An arginine stands out on this face of POP5, a protein subunit of ribonucleases P and MRP. It sits on a helix beside a lysine, at one edge of a patch of phenylalanines, leucines and valines.

Target sequence: MVRYKNRYIVLEVNSNTSSNSIDYTPLKLTDSALNHSLHVKMQQLHGDFGIAAIRAGLYVKYINELTKVAVIKCRHGPHTLITSVIPFITHIESHNVSCNILYVGATLRKCFSFIKLHQERKCDEFCAHIDSEEAKQLRAVLLNFEKLLNVVVN

Starting minibinder, 64 residues: SRAARRHARLAEIGQAAFDAAMQYDDDQEDGALAALERWRRENGLEEEAELFEIAEKFIRFLFQ

Here is the predicted structure of the unmutated complex.
């Protein structure tokens, strides 16, 4: 019986859902920027207790800057503190953002199975109204496994 | 170009690794690794040791 338990939080970052400005600039979502925003909000909402609770086991495991999807690893238990602060994140560096939790899973496999299905649905919705060559190019961008493989090289 | 061929090969191997990982339950990492090795031999890719090292790390990453 495996006794070590983690939770993985899949979230999507949108740069123009809660802003008063039109945001045409690509969001540069990095591990350090997301981690910083998480810690700032954790301190604001849960103080030193929250920071201490998440200090061990909190890692940003995946970020796709094209799709704006990220996966955060945390320990089971303290993960509820992370999920409680994510909706209150309004800024990542200089960008106004809205963060949506899409899925919480016990393994990365389940998270990436969800992410693949999520991106396929988005592709189908957008591609239903565009040329077949544009649809092929968009699918290649949104379902790019090379970006995912580069995560594990690091 | 050679860089383009390597890029395409890594994407193909990565897809094979992803497909292998999705076919097994949470406690069957070794099954997924064995499936990737069978695919490697079936496709004559024994020489691509570096790329398959990346693919094996990818499977292990997915089973975390």
């Amino acid at each position: 019986m495996v006794r070590y338990k983690n939770r993985y939080i899949v979230l999507e970052v949108n740069s123009n859902t809660s802003s008063n400005s039109i945001d045409y600039t690509p969001l540069k979502l990095t591990d350090s920027a997301l981690n910083h925003s998480l810690h700032v909000k954790m301190q604001q909402l849960h103080g030193d207790f929250g920071i201490a609770a998440i200090r061990a086991g909190l890692y940003v495991k995946y970020i796709n800057e094209l799709t704006k999807v990220a996966v955060i690893k945390c320990r089971h238990g303290p993960h509820t503190l992370i999920t409680s602060v994510i909706p209150f994140i309004t800024h990542i560096e200089s960008h106004n953002v809205s963060c949506n939790i899409l899925y919480v899973g016990a393994t990365l496999r389940k998270c990436f199975s969800f992410i693949k299905l999520h991106q396929e649905r988005k592709c189908d919705e957008f591609c239903a109204h565009i040329d077949s060559e544009e649809a092929k190019q968009l699918r290649a961008v949104l379902l790019n496994f090379e970006k995912l493989l580069n995560v594990v090289v690091n | 170009s050679r860089a383009a061929r390597r890029h395409a090969r890594l994407a193909e191997i990565g897809q094979a690794a992803f497909d292998a990982a999705m076919q097994y339950d949470d406690d069957q990492e070794d099954g997924a690794l064995a499936a990737l090795e069978r695919w490697r031999r079936e496709n004559g890719l024994e020489e691509e040791a570096e790329l398959f090292e990346i693919a094996e790390k990818f499977i292990r990453f997915l089973f975390q």

The binder surrounds that arginine, R109, with helix 1, the following loop and helix 3, while both helices also cover the nonpolar patch. Residues numbered above 100 belong to the target, and the rest are the binder's unless stated otherwise. All structures here are modelled, and every effect on binding is a computed judgment of the interface, not a measurement. Each variant is made from and compared with the incumbent, the best design so far.

## D26Q and L62Y

Together, D26Q and L62Y are expected to hurt binding. In the starting design, loop residue D26 forms salt bridges with R109 and K110, while L62 on helix 3 rests against F112. The variant cannot be placed reliably, so lost charge and added bulk are only possible explanations.

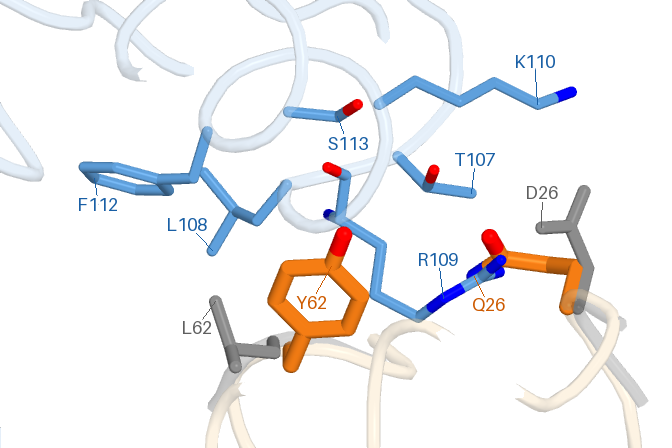
L62Y and D26Q are overlaid on the incumbent's pose near R109, K110 and F112, with old side chains gray, new ones orange and target residues blue. The close-ups each come from a single predicted structure, whose polar contacts are dashed; the text follows the consensus of the predictions, so the two can differ.

## F18W and F61L

Predicted binding is weaker with F18W and F61L. The incumbent's F18, on helix 1, meets F112, K116 and F145, and F61, on helix 3, lies against L108, F112, V151 and V152. Resizing both may spoil the fit, but no dependable pose shows how.

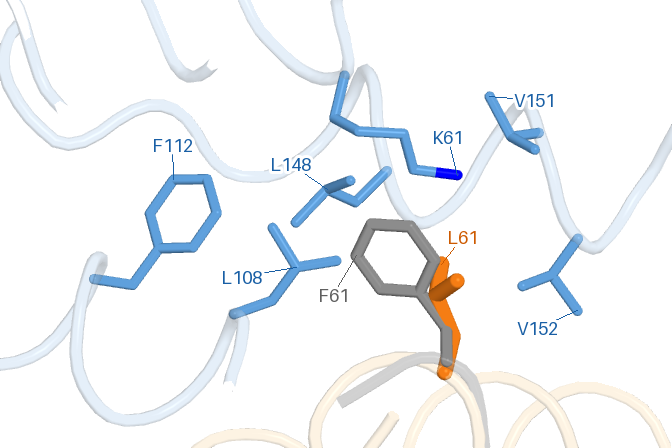
F61L is shown among target residues L108, F112, V151 and V152.

## F61G and F63M

The pair F61G and F63M is predicted to be tolerated, with no clear gain, so the incumbent stays. Glycine only grazes L108 and V152, while methionine preserves the helix 3 contact with R109. Other contacts shift: L62 leaves F112, but M22 reaches S113 and D26 hydrogen-bonds to T107, which may offset the missing ring.

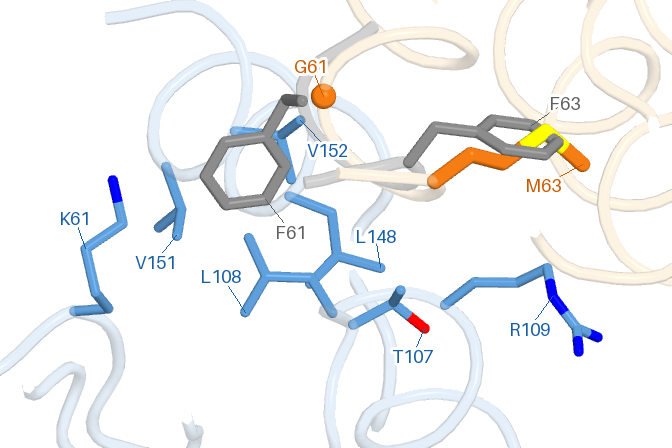
F61G and F63M appear with target residues L108, R109 and V152.

## F18V and Y24R

Combining F18V with Y24R is computed to be unfavorable. Valine offers less surface than the ring that touched F112 and F145. Y24 hydrogen-bonds to R109 through its backbone, so arginine in this loop could bring like charges together. Both ideas are inferences, as the variant's placement is uncertain.

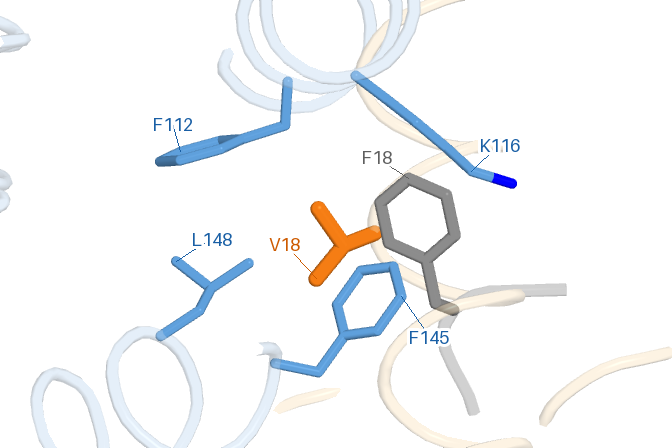
F18V is superimposed on the incumbent's pose beside target residues F112, K116 and F145.

## A21Q and F58S

Predicted affinity is essentially unchanged by A21Q and F58S, and neither is kept. Q21 on helix 1 retains the backbone hydrogen bond to R109 and adds one from its side chain. On helix 3, serine merely brushes L149 and V152, which F58 covered along with L148. The gain and loss may cancel.

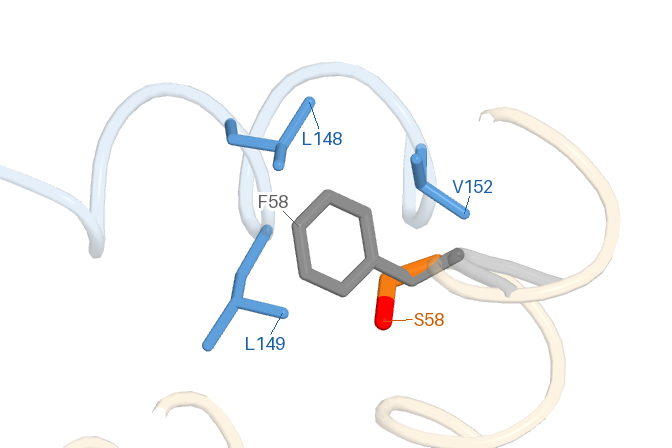
F58S faces target residues L148, L149 and V152.

## F58Y and Q64V

F58Y with Q64V is predicted to be damaging. Tyrosine adds a hydroxyl at a nonpolar contact, and valine cannot make the side-chain hydrogen bond between the terminal Q64 and the target's K61. Either could matter, and the modelled complex is too uncertain to distinguish them.

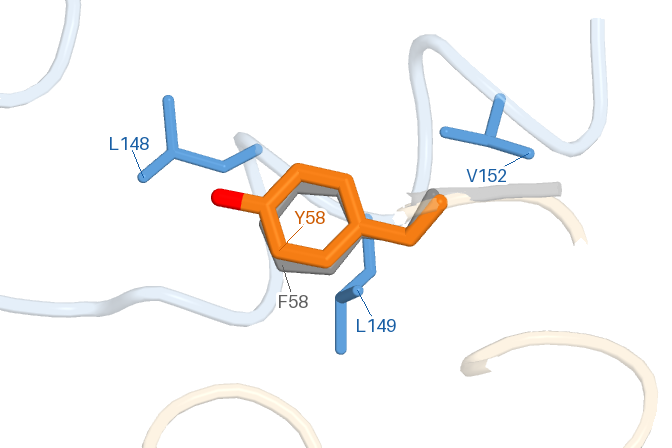
F58Y is drawn beside target residues L148, L149 and V152.

## H7W and A21W

Introducing H7W and A21W lowers predicted affinity. These positions lie toward opposite ends of helix 1, where H7 hydrogen-bonds to E146 and the A21 backbone to R109. Tryptophan may be too large for one or both polar sites, though there is no trustworthy pose to check.

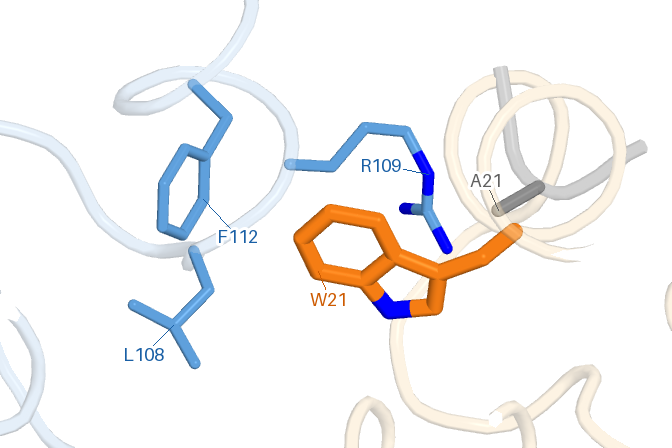
A21W appears near target residues L108, R109 and F112.

## M22W and L62F

The mutations M22W and L62F are expected to hurt. In the incumbent, M22 on helix 1 leans on R109, and L62 touches F112 while making a backbone hydrogen bond with R109. The variant has no well-defined placement, possibly because the rings crowd this area.

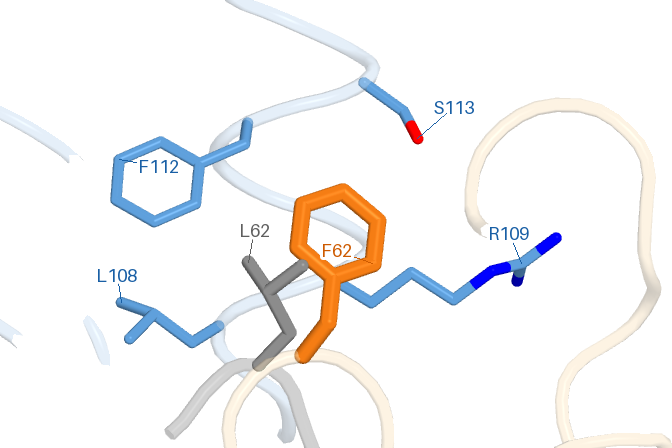
L62F is shown with target residues R109, F112 and S113.

## F18Q and D26S

Predicted binding is stronger with F18Q and D26S, and this variant becomes the incumbent. Q18 trades aromatic packing for a hydrogen bond to the F112 backbone, and nearby Q15 gains one to K116. S26 gives up the salt bridges and only skims T107 and R109. The new hydrogen bonds may contribute, but with so much lost, the contacts do not fully explain the result.

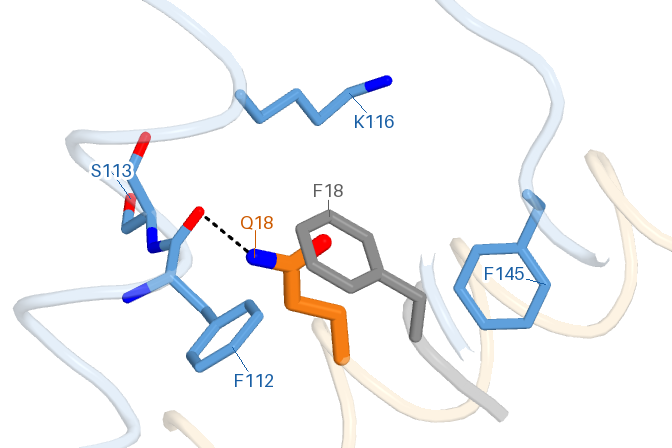
F18Q sits beside target residues F112, K116 and F145.

## D25F and Q64M

D25F and Q64M together are predicted to be severely damaging. Loop residue D25 lies at the fringe of R109, and Q64 now hydrogen-bonds to the target's Y8 through its backbone and to the target's K61 through its side chain. Nonpolar replacements plausibly suit these positive neighbors poorly, although no reliable pose emerges.

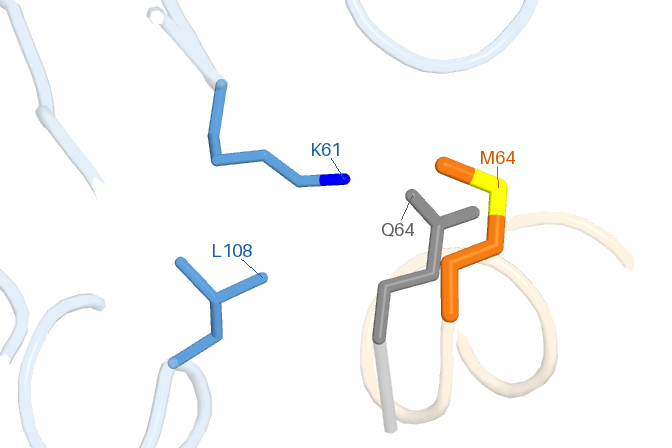
Q64M is laid onto the incumbent's pose next to target residues K61 and L108.

## R6L and L62A

Predicted affinity is much lower with R6L and L62A. The first removes the charge behind a helix 1 salt bridge to E146, and the second shortens a side chain lying against R109 and F112. Either loss could be responsible, and the resulting arrangement is unresolved.

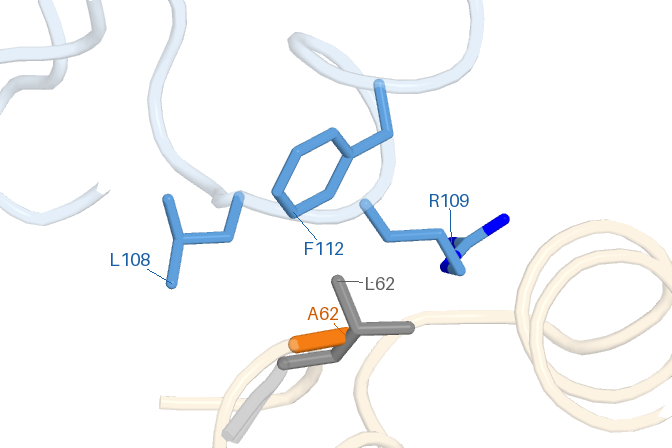
L62A is drawn with target residues L108, R109 and F112.

## A11M and Q18Y

A11M with Q18Y is expected to help, and both are carried forward. On helix 1, A11 scarcely reached F145, whereas methionine extends to E146 and L149. Tyrosine exchanges the hydrogen bond to F112 for contact with F145 and L148. Fuller coverage of the nonpolar patch is a likely reason, though neither mutation can be credited alone.

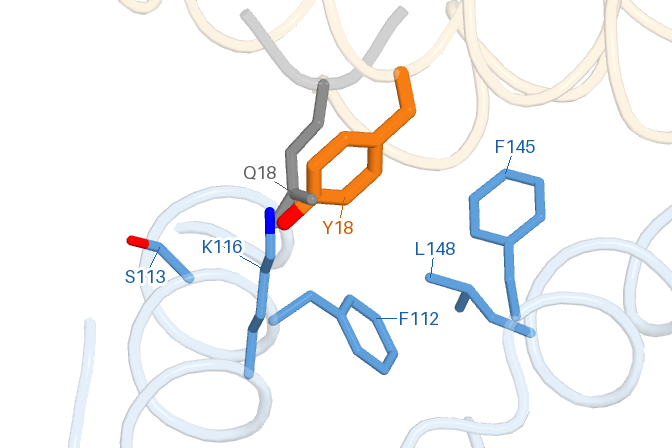
Q18Y appears among target residues F112, K116, F145 and L148.

## A21I and F61E

The combination of A21I and F61E is computed to be highly unfavorable. Glutamate puts a charge where F61 nestled among L108, F112, V151 and V152, and isoleucine adds branching near R109. Burying a charge could cost more than simply removing the ring, as F61G did, but no credible pose confirms this.

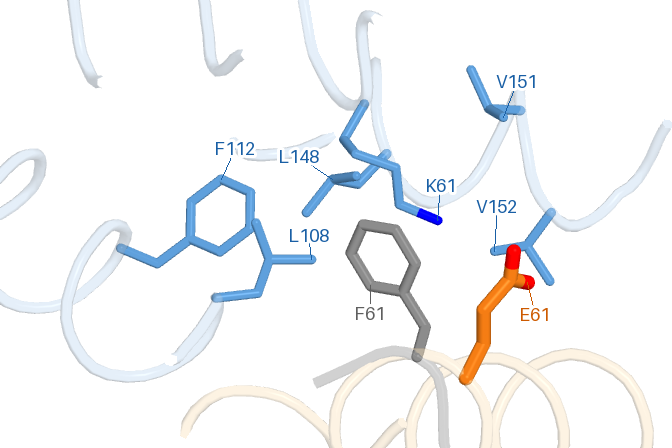
F61E is shown against target residues L108, F112, V151 and V152.

## M22E and F63Q

With M22E and F63Q, predicted binding is far weaker. Both original side chains lie against R109, and the variant cannot be positioned with confidence. Since F63M was tolerated, the arginine may prefer nonpolar neighbors here, even over a potential salt-bridge partner.

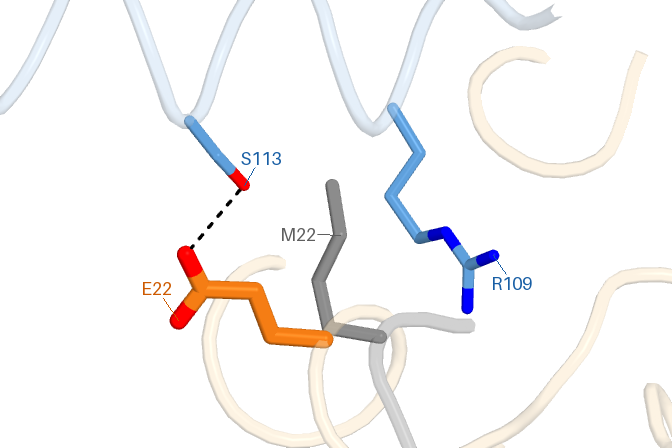
M22E appears beside target residues R109 and S113.

## S26D and F58L

S26D and F58L are predicted to be advantageous, and both enter the incumbent. The restored aspartate recovers salt bridges with R109 and K110 and hydrogen-bonds to T107. Leucine keeps contact with F145 and L148 but releases L149 and V152, while F61 gains L148. Charge pairing and a closer fit of helix 3 may both contribute.

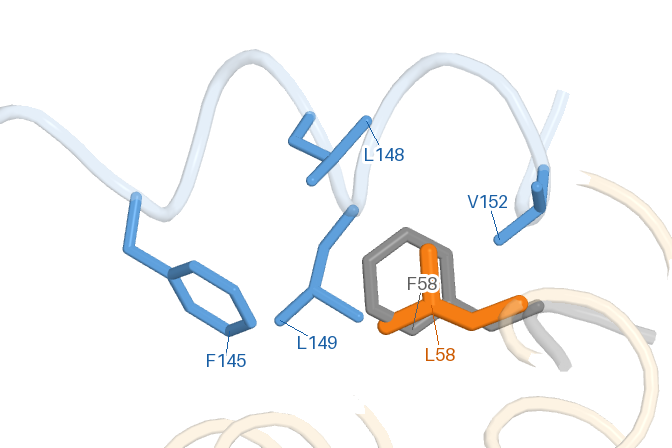
F58L is drawn among target residues F145, L148, L149 and V152.

## M11V and L62Y

Predicted affinity is lower after M11V and L62Y. Valine makes no lasting contact where methionine spanned F145, E146 and L149. Y62 keeps leucine's contacts and adds L148, which Y18 loses. The shorter reach at position 11 is a plausible cause, but tyrosine may also disturb the packing.

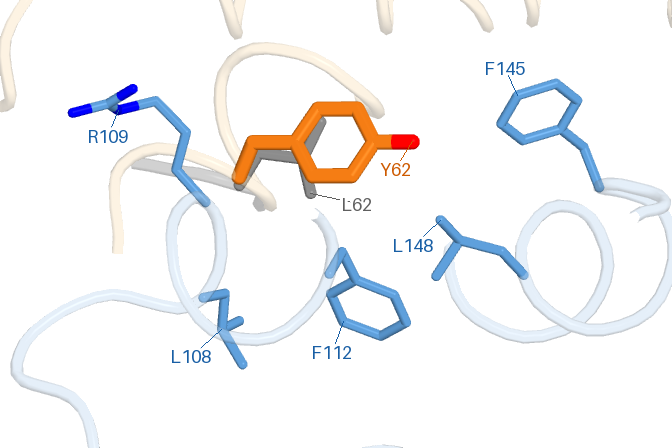
L62Y is shown with target residues R109, F112 and L148.

## L10V and A21W

Pairing L10V with A21W is expected to hurt greatly. In the incumbent, L10 on helix 1 has only glancing contact with L149, as does A21 with R109, so lost contacts explain little. The variant's pose is uncertain, as with the earlier A21W, which hints that tryptophan fits poorly here.

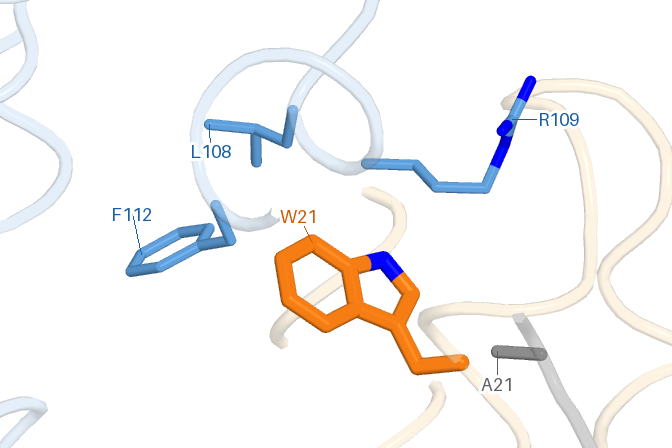
A21W is drawn alongside target residues L108, R109 and F112.

## M11N and K57I

M11N with K57I is computed to be strongly unfavorable. Asparagine hydrogen-bonds to the E146 backbone but loses methionine's packing against F145, E146 and L149. On helix 3, isoleucine touches V152 as lysine did. This suggests that position 11 needs nonpolar reach, although losing lysine's charge or the hydrogen bond from D26 to T107 could also count.

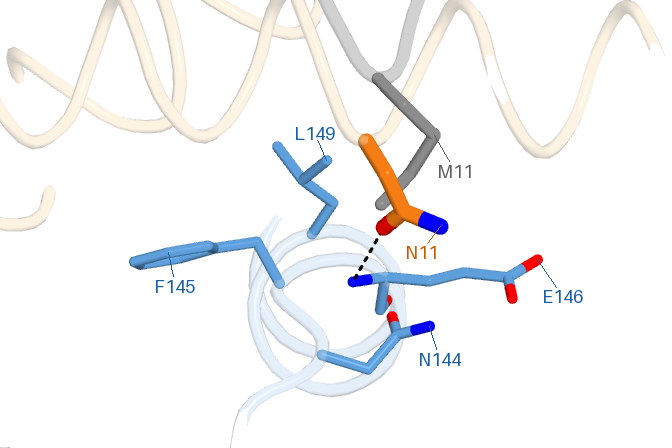
M11N appears near target residues F145, E146 and L149.

## What the predictions favor

The best design is the incumbent formed by S26D and F58L. It differs from the start by A11M, F18Y and F58L, with a confidently modelled interface and much stronger predicted binding.

Final sequence: SRAARRHARLMEIGQAAYDAAMQYDDDQEDGALAALERWRRENGLEEEAELFEIAEKLIRFLFQ

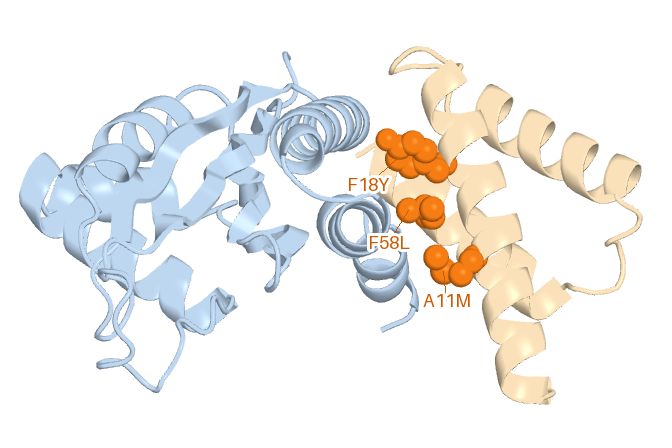
The whole complex shows the target in pale blue and the binder in pale orange, with the side chains from A11M, F18Y and F58L as orange spheres.

The predictions favor a binder that encloses R109 and covers the neighboring nonpolar patch. Around the arginine, that means nonpolar side chains at 22, 62 and 63, with backbone hydrogen bonds from 24 and 62. Aspartate at 26 complements R109 and K110, although one improved variant does without it, and glutamine at 64 reaches the target's K61. Across the patch, the preferred set is a long nonpolar methionine at 11, tyrosine at 18, leucine at 58 and phenylalanine at 61.

The predictions disfavor variants with tryptophan or isoleucine at 21, an aromatic residue or alanine at 62, glutamate at 61, or a nonpolar residue at 64. The same holds for shortening M11 or making both 22 and 63 polar. Small residues at 58 and 61 are tolerated in the pairings tried, so extensive contact does not make a side chain indispensable. Every mutation comes with a partner, which leaves each single-position preference an inference.